# Side-chain requirements of a nanobody against maize actin-depolymerizing factor 3

The target was actin-depolymerizing factor 3 from Zea mays: MANARSGVAVNDECMLKFGELQSKRLHRFITFKMDDKFKEIVVDQVGDRATSYDDFTNSLPENDCRYAIYDFDFVTAEDVQKSRIFYILWSPSSAKVKSKMLYASSNQKFKSGLNGIQVELQATDASEISLDEIKDRAR

The starting binder was a nanobody (VHH): QVQLVESGGGLVQAGGSLRLSCAASGFKSFPLPFYWYRQAPGKEREWVAAIIKIVDSTEYADSVKGRFTISRDNAKNTVYLQMNSLKPEDTAVYYCYVSLERHYWGQGTQVTVSA

Backbone model:
């Protein structure tokens, strides 16, 4: 019987894609998933800068977990252009218990490698990451 | 009203050059990041080039690096895309794009590169 690894590793592409989003602002969002064997966190989807918020939320599976990064643009009341990088633990109630536990237990390690996150959320359904919720948190 | 208007598209032979312009009007300050996209018939819209920050920070898709140059003229509120060494696969409608409180797209300008 082969021993499982002591923890879930992070594929190097995750940090590469995050860097493209954060420093070069080339992506609107990135989703990450654990592979089928729960050995490694890998890039799932990469959203182009023109991706709508609805397209992003529709990319999150109803019955499985994801980590997500979303780069939210807005304009302040003083007409100053700003952005906020959101980190989202997507953990829907219909996801398998093992998946929810592994994503939760790996969350701090994965998040710690993503320098520049400004807002952190956990969500179990789409209403917890509505556009209004994101706008309120970006302030 | 806020507008992005592209111009400079046309028919050109492979190996040739074109310069596209995107005039931005109605913005209170020059919008950044500023992006060029293109869409070929039957394909999804794809990113081409960007100006990221006020102090010129430019990025390019791998397929156009070394051939295309994005630049801006703040006095004219205009962004340019200089396209050199054009190939038939560069044939597309070219759009400028910014994202602020909402998504702003230009109407597009057709670039056709003949063999």
């Amino acid at each position: 019987m082969a021993n499982a690894r002591s923890g879930v590793a992070v594929n190097d592409e995750c940090m590469l894609k995050f860097g493209e989003l954060q420093s070069k602002r080339l992506h609107r969002f990135i989703t990450f998933k654990m592979d089928d064997k729960f050995k490694e966190i890998v890039v799932d989807q990469v959203g182009d800068r023109a991706t709508s918020y609805d397209d992003f939320t529709n990319s999150l599976p109803e019955n499985d977990c994801r980590y997500a990064i979303y780069d939210f643009d807005f304009v302040t009341a003083e007409d100053v252009q700003k952005s906020r990088i959101f980190y989202i633990l997507w953990s829907p109630s219909s996801a398998k218990v093992k998946s929810k536990m592994l994503y939760a237990s790996s969350n701090q390690k994965f998040k710690s490698g993503l320098n520049g996150i400004q807002v952190e959320l956990q969500a179990t359904d789409a209403s917890e990451i509505s556009l209004d919720e994101i706008k309120d948190r970006a302030r | 009203q806020v507008q992005l208007v592209e111009s400079g598209g046309g028919l050109v032979q492979a190996g040739g050059s074109l310069r596209l312009s995107c005039a931005a009007s109605g913005f209170k300050s020059f919008p950044l990041p500023f992006y060029w996209y293109r869409q070929a018939p039957g394909k999804e819209r794809e990113w081409v080039a960007a100006i990221i920050k006020i102090v010129d920070s430019t990025e390019y898709a791998d397929s156009v690096k070394g051939r295309f140059t994005i630049s801006r003229d703040n006095a004219k509120n205009t962004v340019y895309l200089q396209m050199n060494s054009l190939k038939p696969e560069d044939t597309a409608v070219y759009y400028c794009y910014v994202s602020l409180e909402r998504h702003y797209w230009g109407q597009g300008t057709q670039v056709t590169v003949s063999a």

The site comprised the target's largely basic stretch from Lys24 to Arg28, its loop from Asp48 to Ser52, and strand residues between Asp71 and Ser83. All three of the nanobody's complementarity-determining regions (CDRs) reached it, assisted by aromatic framework residues. Numbering is sequential along each chain and follows no antibody scheme. All structures and binding effects were model predictions, and experiments might show otherwise.

## CDR1 and CDR3 against the strands and adjoining loops

Round 1 combined Leu32Gly and Leu100Glu. Binder Leu32 had hydrogen-bonded through its backbone to target Gln81, while Leu100 lay against target Val75 and Gln81. The modelled interaction became much weaker, and the starting sequence remained the working design. The variant could not be placed reliably, perhaps because glycine loosened CDR1 or glutamate brought charge to a partly nonpolar patch.

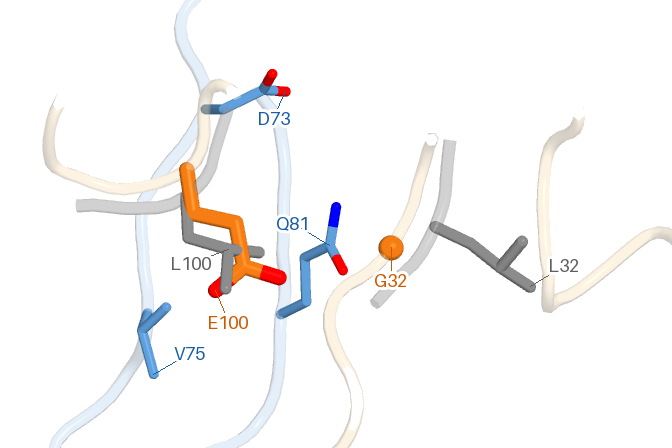
Leu32Gly and Leu100Glu near target Asp73, Val75 and Gln81, with old side chains gray, new ones orange and target residues blue. Here and below, any dashes link polar atoms that lie close in one sampled model; some don't hold up in repeat predictions, and the text doesn't count them.

Round 2 introduced Pro31Asp and Tyr35Arg. The proline only grazed target Gln81, whereas the tyrosine rested on target Arg49 and hydrogen-bonded to it and to the Arg25 backbone. The result was a far weaker modelled interaction, with no dependable binding geometry. Repulsion from the target's arginines was a plausible cause, although Tyr35Arg was not tested alone.

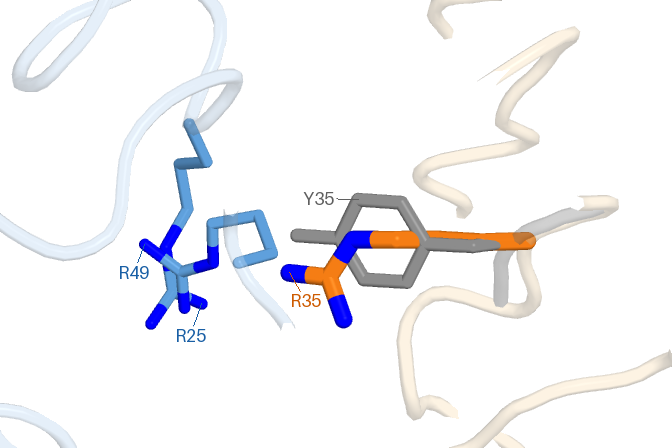
Tyr35Arg, superimposed on the earlier pose, beside target Arg25 and Arg49.

In round 3, Ser99Gly removed the side chain of a CDR3 residue hydrogen-bonded to target Arg28. The modelled interaction grew stronger, and the substitution entered the working design. Gly99 bonded to Arg28 through its backbone, while binder Glu101 gained a main-chain hydrogen bond with target Asp73 and contacts with Phe72 and Phe74. Glycine probably let the loop settle against the strand.

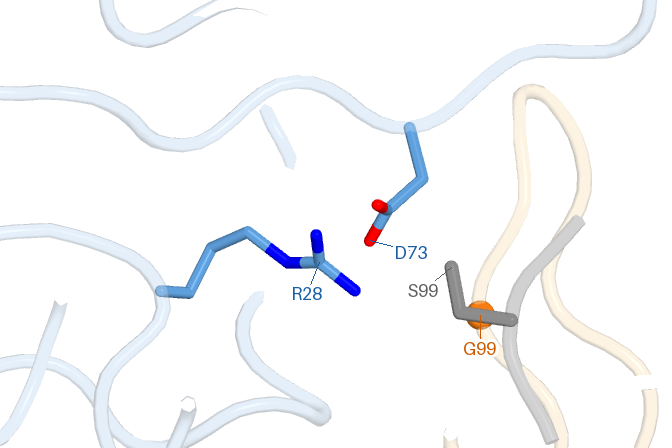
Ser99Gly with target Arg28 and Asp73.

Round 4 tested Lys28Trp, replacing a lysine that formed a salt bridge with target Asp79. This weakened the modelled interaction. Tryptophan found no lasting partner, and binder Tyr37 lost a hydrogen bond to target Asp48. New packing of binder Phe30 against target Val75, Asp79 and Gln81 apparently did not make up for the polar contacts.

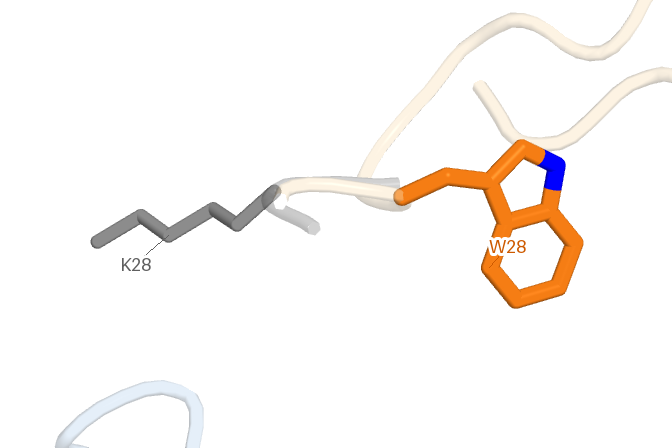
Lys28Trp, with the old binder superimposed on the new pose and no target residue near enough to draw.

Round 5 paired Pro33Gln, at a position lying against target Arg25, with His103Gln, at one touching target Ala50. A stronger modelled interaction followed, and both were retained. Gln33 hydrogen-bonded to target Arg49 and Asp73, and Gln103 bonded to the target's Ala50 backbone while contacting Ser52. Binder Ser29 and Phe30 also gained hydrogen bonds to target Asp79 and Gln81, respectively. Amides both donate and accept hydrogen bonds, which probably suited this polar surface.

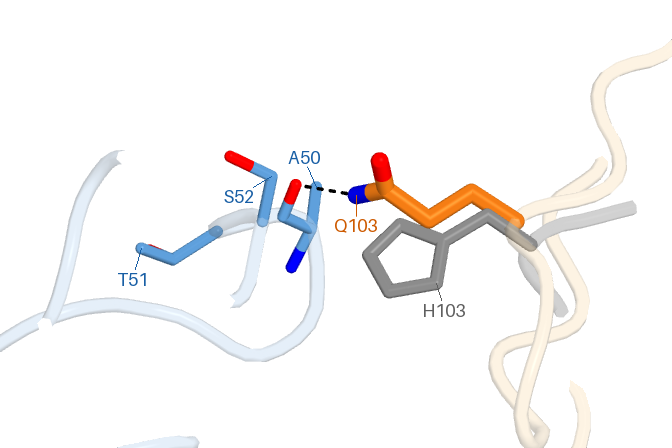
His103Gln beside target Ala50, Thr51 and Ser52.

Round 6 brought together Leu32Asn, Ile52Tyr and Gln103Arg. The outgoing residues contacted target Gln81, Arg25, and Ala50 with Ser52, respectively. The modelled interaction weakened sharply, and no trustworthy arrangement of the complex emerged, so contacts could not identify the cause.

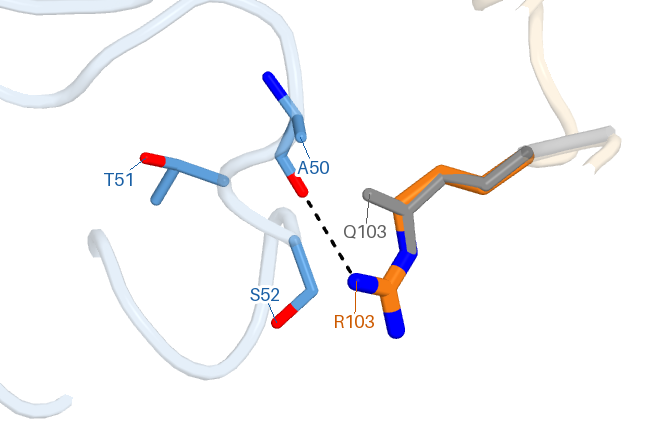
Gln103Arg with target Ala50, Thr51 and Ser52.

Pro31Gly, in round 7, altered a residue in marginal contact with target Gln81. The modelled interaction came out weaker. Glycine remained just as marginal, but despite some new packing elsewhere, binder Ser29, Phe30 and Gln33 lost their respective hydrogen bonds to target Asp79, Gln81 and Arg49. The rigid proline had probably held its neighbours in position.

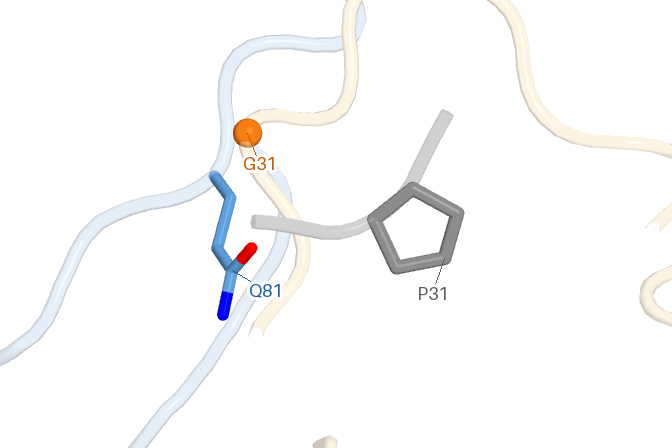
Pro31Gly near target Gln81, with the old binder superimposed on the new pose.

In round 8, Tyr35Ala removed the ring that engaged target Arg25 and Arg49, and Ile54Glu replaced a residue that brushed target Arg25 and Ser83. Together they weakened the modelled interaction. Neither new residue held a contact, and binder Tyr37 disengaged from target Asp48. Alanine presumably could not replace the tyrosine's bulk or hydroxyl, though the glutamate may also have contributed.

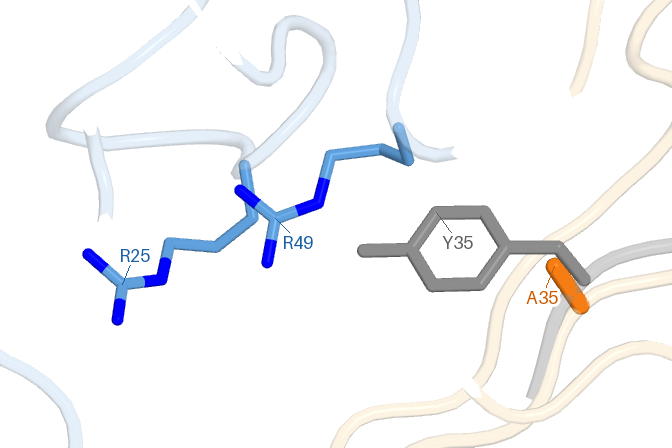
Tyr35Ala with target Arg25 and Arg49.

Round 9 applied Leu32Asn and Leu100Arg to leucines then resting on target Gln81 and Val75, respectively. The modelled interaction was much weaker. Arg100 reached both target residues, but Asn32 scarcely met Gln81, and binder Phe30 lost its backbone bond there. This suggested that Leu32 had helped seat CDR1, without excluding a cost from the arginine.

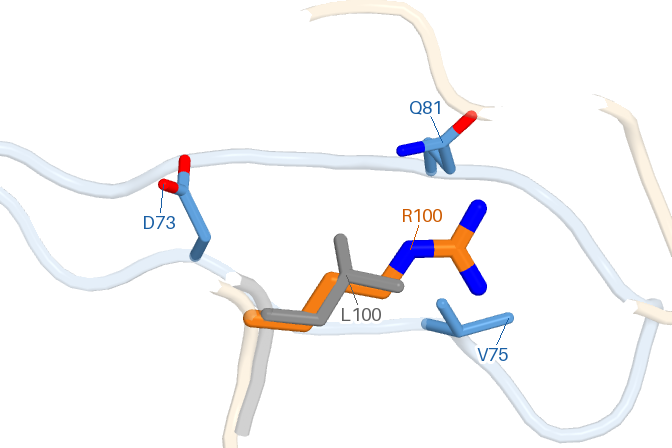
Leu100Arg near target Asp73, Val75 and Gln81.

## CDR2 and its neighbours around target Lys24, Arg25 and Asp73

Round 10 made the substitutions Phe34Val and Ser57Arg, at positions with no persistent target contact. The modelled interaction strengthened, and both joined the working design. Val34 still made no steady contact, Arg57 lay against target Lys24 despite their like charges, and binder Ile54 gained packing with target Lys82. The added contact may have outweighed the repulsion, or valine may have adjusted the loops from within the fold.

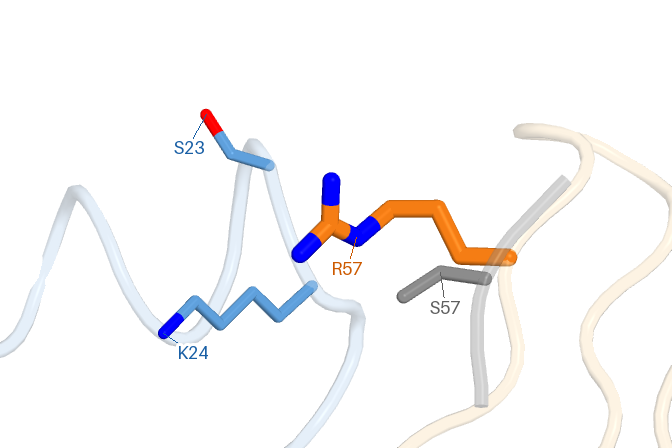
Ser57Arg beside target Ser23 and Lys24.

Round 11 combined Leu32Asn, Ile52Glu and Glu101Trp. The leucine and isoleucine contacted target Gln81 and Arg25, respectively, while Glu101 lay on target Phe74 and formed a salt bridge with Lys135. A much weaker modelled interaction resulted, without a reliable placement. Tryptophan could not have preserved the salt bridge, but Leu32Asn, shared with rounds 6 and 9, was also suspect.

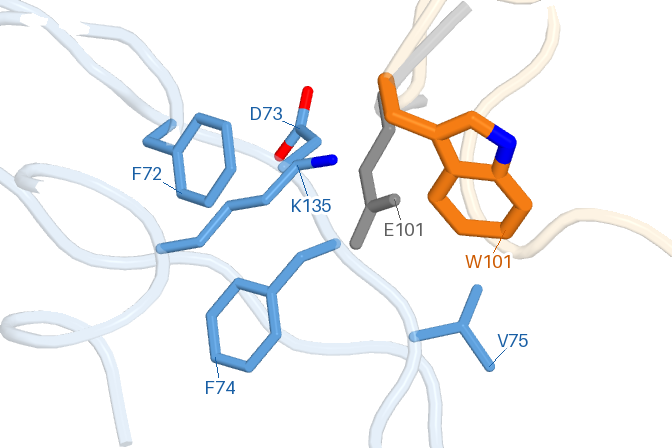
Glu101Trp, superimposed on the earlier pose, with target Phe72 to Val75 and Lys135.

In round 12, Tyr35Gln replaced the partner of target Arg25 and Arg49, and Glu59Asp shortened a side chain lying along target Lys24 and Leu26. The modelled interaction weakened greatly, leaving the binder's position uncertain. Glutamine can hydrogen-bond but lacks a flat ring to lay against arginine, which may have mattered alongside aspartate's shorter reach.

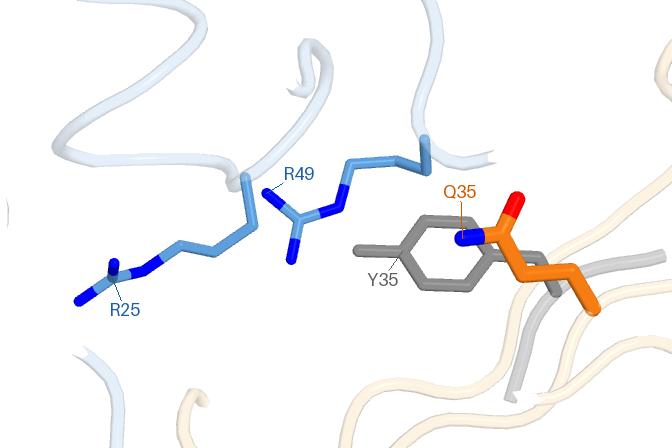
Tyr35Gln with target Arg25 and Arg49.

Round 13 introduced Ile52Tyr, Thr58Ile and Leu100Ile. Binder Ile52 had touched target Arg25 and Leu100 had touched target Val75, while Thr58 had no stable partner. The modelled interaction became stronger, and all three were carried forward. Tyr52 kept the Arg25 contact and added packing and a hydrogen bond with target Asp73. Ile100 lay on target Phe74, Ile58 remained unengaged, and binder Glu101 gained a bond to the target's Val75 backbone. The close approach of like charges between binder Arg57 and target Lys24 also disappeared. The bridging tyrosine was a plausible contributor, but it was not isolated and had not rescued the combination in round 6.

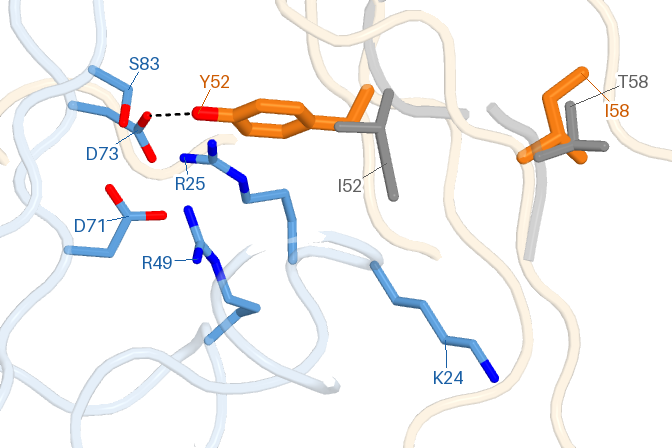
Ile52Tyr and Thr58Ile with target residues including Lys24, Arg25 and Asp73.

Round 14 tested Leu32Phe, at the contact with target Gln81, and Tyr52Phe, which removed the hydroxyl from the ring spanning target Arg25 and Asp73. The modelled interaction turned much weaker. Phe32 preserved the leucine's contacts, whereas Phe52 kept only Arg25, and binder Tyr35 lost its bond to that arginine's backbone. The missing hydroxyl seemed the likelier cause, though extra bulk at position 32 could not be excluded.

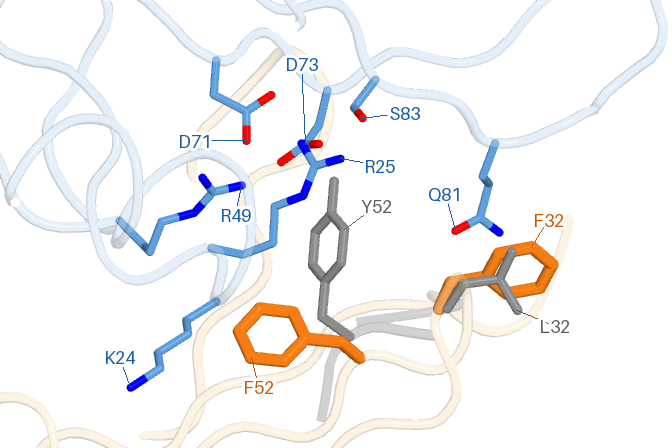
Tyr52Phe and Leu32Phe with target residues including Arg25, Asp73 and Gln81.

In round 15, Gln33Met exchanged an amide hydrogen-bonded to target Asp73 for a nonpolar side chain of similar size. This alone made the modelled interaction far weaker. Methionine touched Asp73 without bonding to it, and binder Ser29 and Tyr37 lost their hydrogen bonds to target Asp79 and Asp48. Covering a carboxylate while withdrawing its hydrogen-bond donor was probably costly.

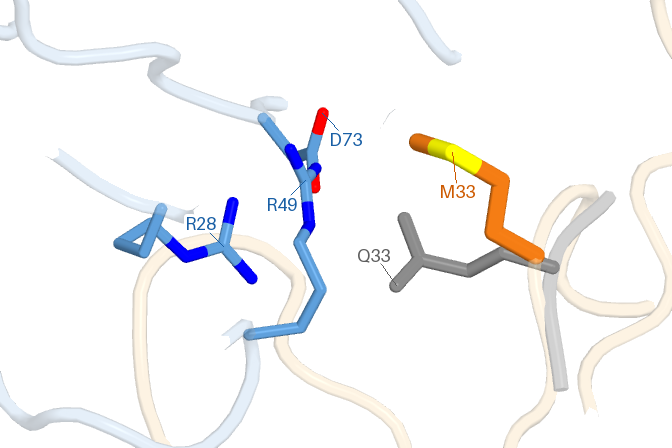
Gln33Met among target Arg28, Arg49 and Asp73.

Round 16 comprised Ser29His, Tyr52Ile and Asp56Gly. The serine hydrogen-bonded to target Asp79, the tyrosine engaged target Arg25 and Asp73, and the aspartate had no regular partner. The outcome was a weaker modelled interaction. His29 merely rested on Asp79, Ile52 reached only Arg25, and Gly56 stayed unengaged. The lost hydrogen bonds apparently outweighed gains that included a renewed salt bridge from binder Lys28 to target Asp79.

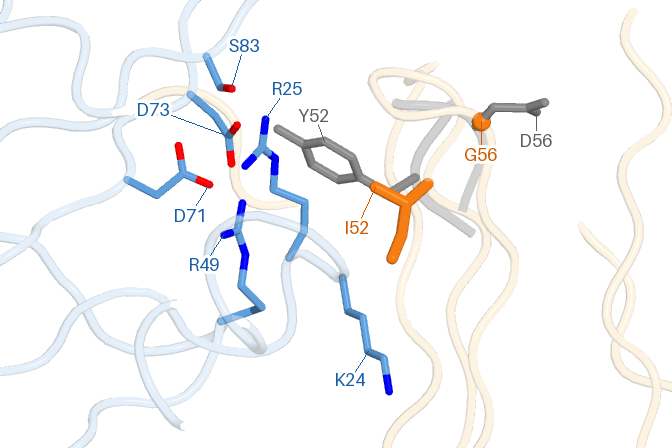
Tyr52Ile and Asp56Gly with target residues including Arg25, Asp73 and Ser83.

## CDR2 and the base of CDR3 near target Arg49

Round 17 combined Ile54Arg, Arg57Tyr and Tyr97His. Binder Ile54 lay against target Gln81 and Lys82, and Arg57 against target Lys24. Binder Tyr97 covered target Arg49 and Ala50 and hydrogen-bonded to the Arg49 backbone. The modelled interaction weakened severely. Tyr57 retained Lys24, but Arg54 found no steady partner, His97 kept only Ala50, and binder Tyr52 parted from target Asp73. Histidine was probably too short to replace tyrosine, and a new salt bridge from binder Arg45 to target Asp48 evidently did not offset the combined losses.

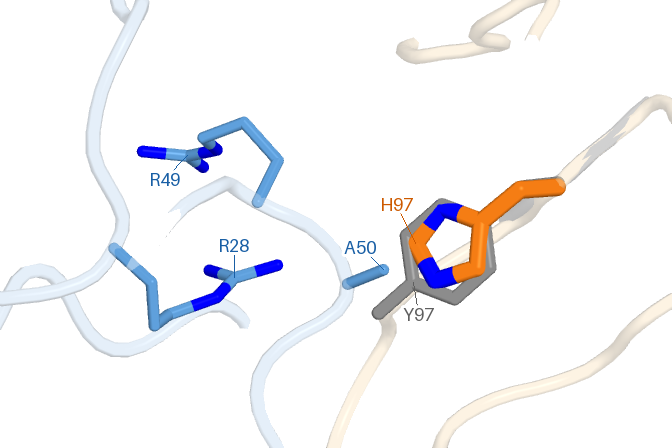
Tyr97His with target Arg28, Arg49 and Ala50.

Round 18 applied Tyr52Asn, Ile54Arg and Tyr97Glu, altering the contacts with target Arg25 and Asp73, Gln81 and Lys82, and Arg49 and Ala50, respectively. The modelled interaction was far weaker, and no credible complex was obtained. Although glutamate might seem a natural partner for Arg49, losing both aromatic rings and the isoleucine probably removed too much packing.

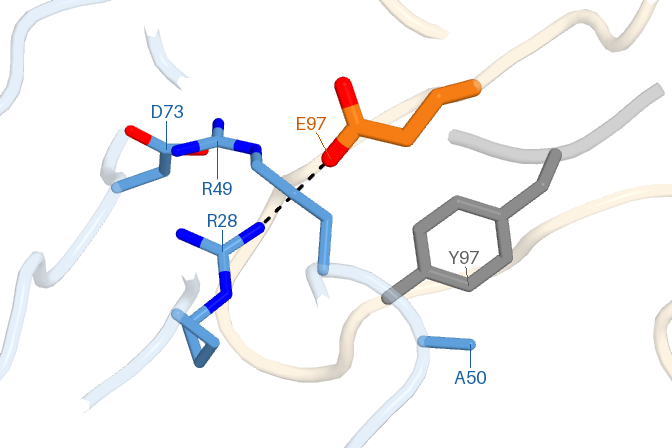
Tyr97Glu with target Arg28, Arg49, Ala50 and Asp73.

## The interface as a whole

The best design overall was the working design from round 13, whose modelled interaction was far stronger than that of the starting nanobody and whose interface was predicted with confidence. It carried Pro33Gln, Phe34Val, Ile52Tyr, Ser57Arg, Thr58Ile, Ser99Gly, Leu100Ile and His103Gln.

Its sequence was: QVQLVESGGGLVQAGGSLRLSCAASGFKSFPLQVYWYRQAPGKEREWVAAIYKIVDRIEYADSVKGRFTISRDNAKNTVYLQMNSLKPEDTAVYYCYVGIERQYWGQGTQVTVSA

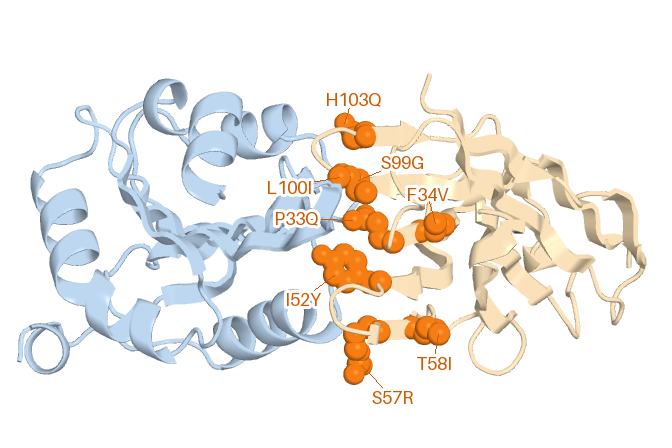
The whole final complex, with the target pale blue, the binder pale orange and side chains that differ from the start as orange spheres.

The predictions favored a binder that offered hydrogen bonds to target Asp73, most clearly through glutamine at position 33 and probably through tyrosine at 52. They also favored tyrosines at binder positions 35 and 97, combining ring packing with hydrogen bonds around target Arg49, although neither was varied alone. Single substitutions supported lysine at 28 near target Asp79, a rigid proline at 31 and a flexible glycine at 99, which appeared to bring binder Glu101 onto the target strand. Evidence from combined substitutions pointed to leucine at 32, isoleucine at 54, an aliphatic residue at 100 and glutamine at 103.

The predictions disfavored replacing the donors facing target Asp73 with nonpolar groups, loosening CDR1 with glycine, and every combination containing Asn32. Variants that traded the interface tyrosines for smaller or charged residues also fared poorly, even where the new charge looked complementary to the target.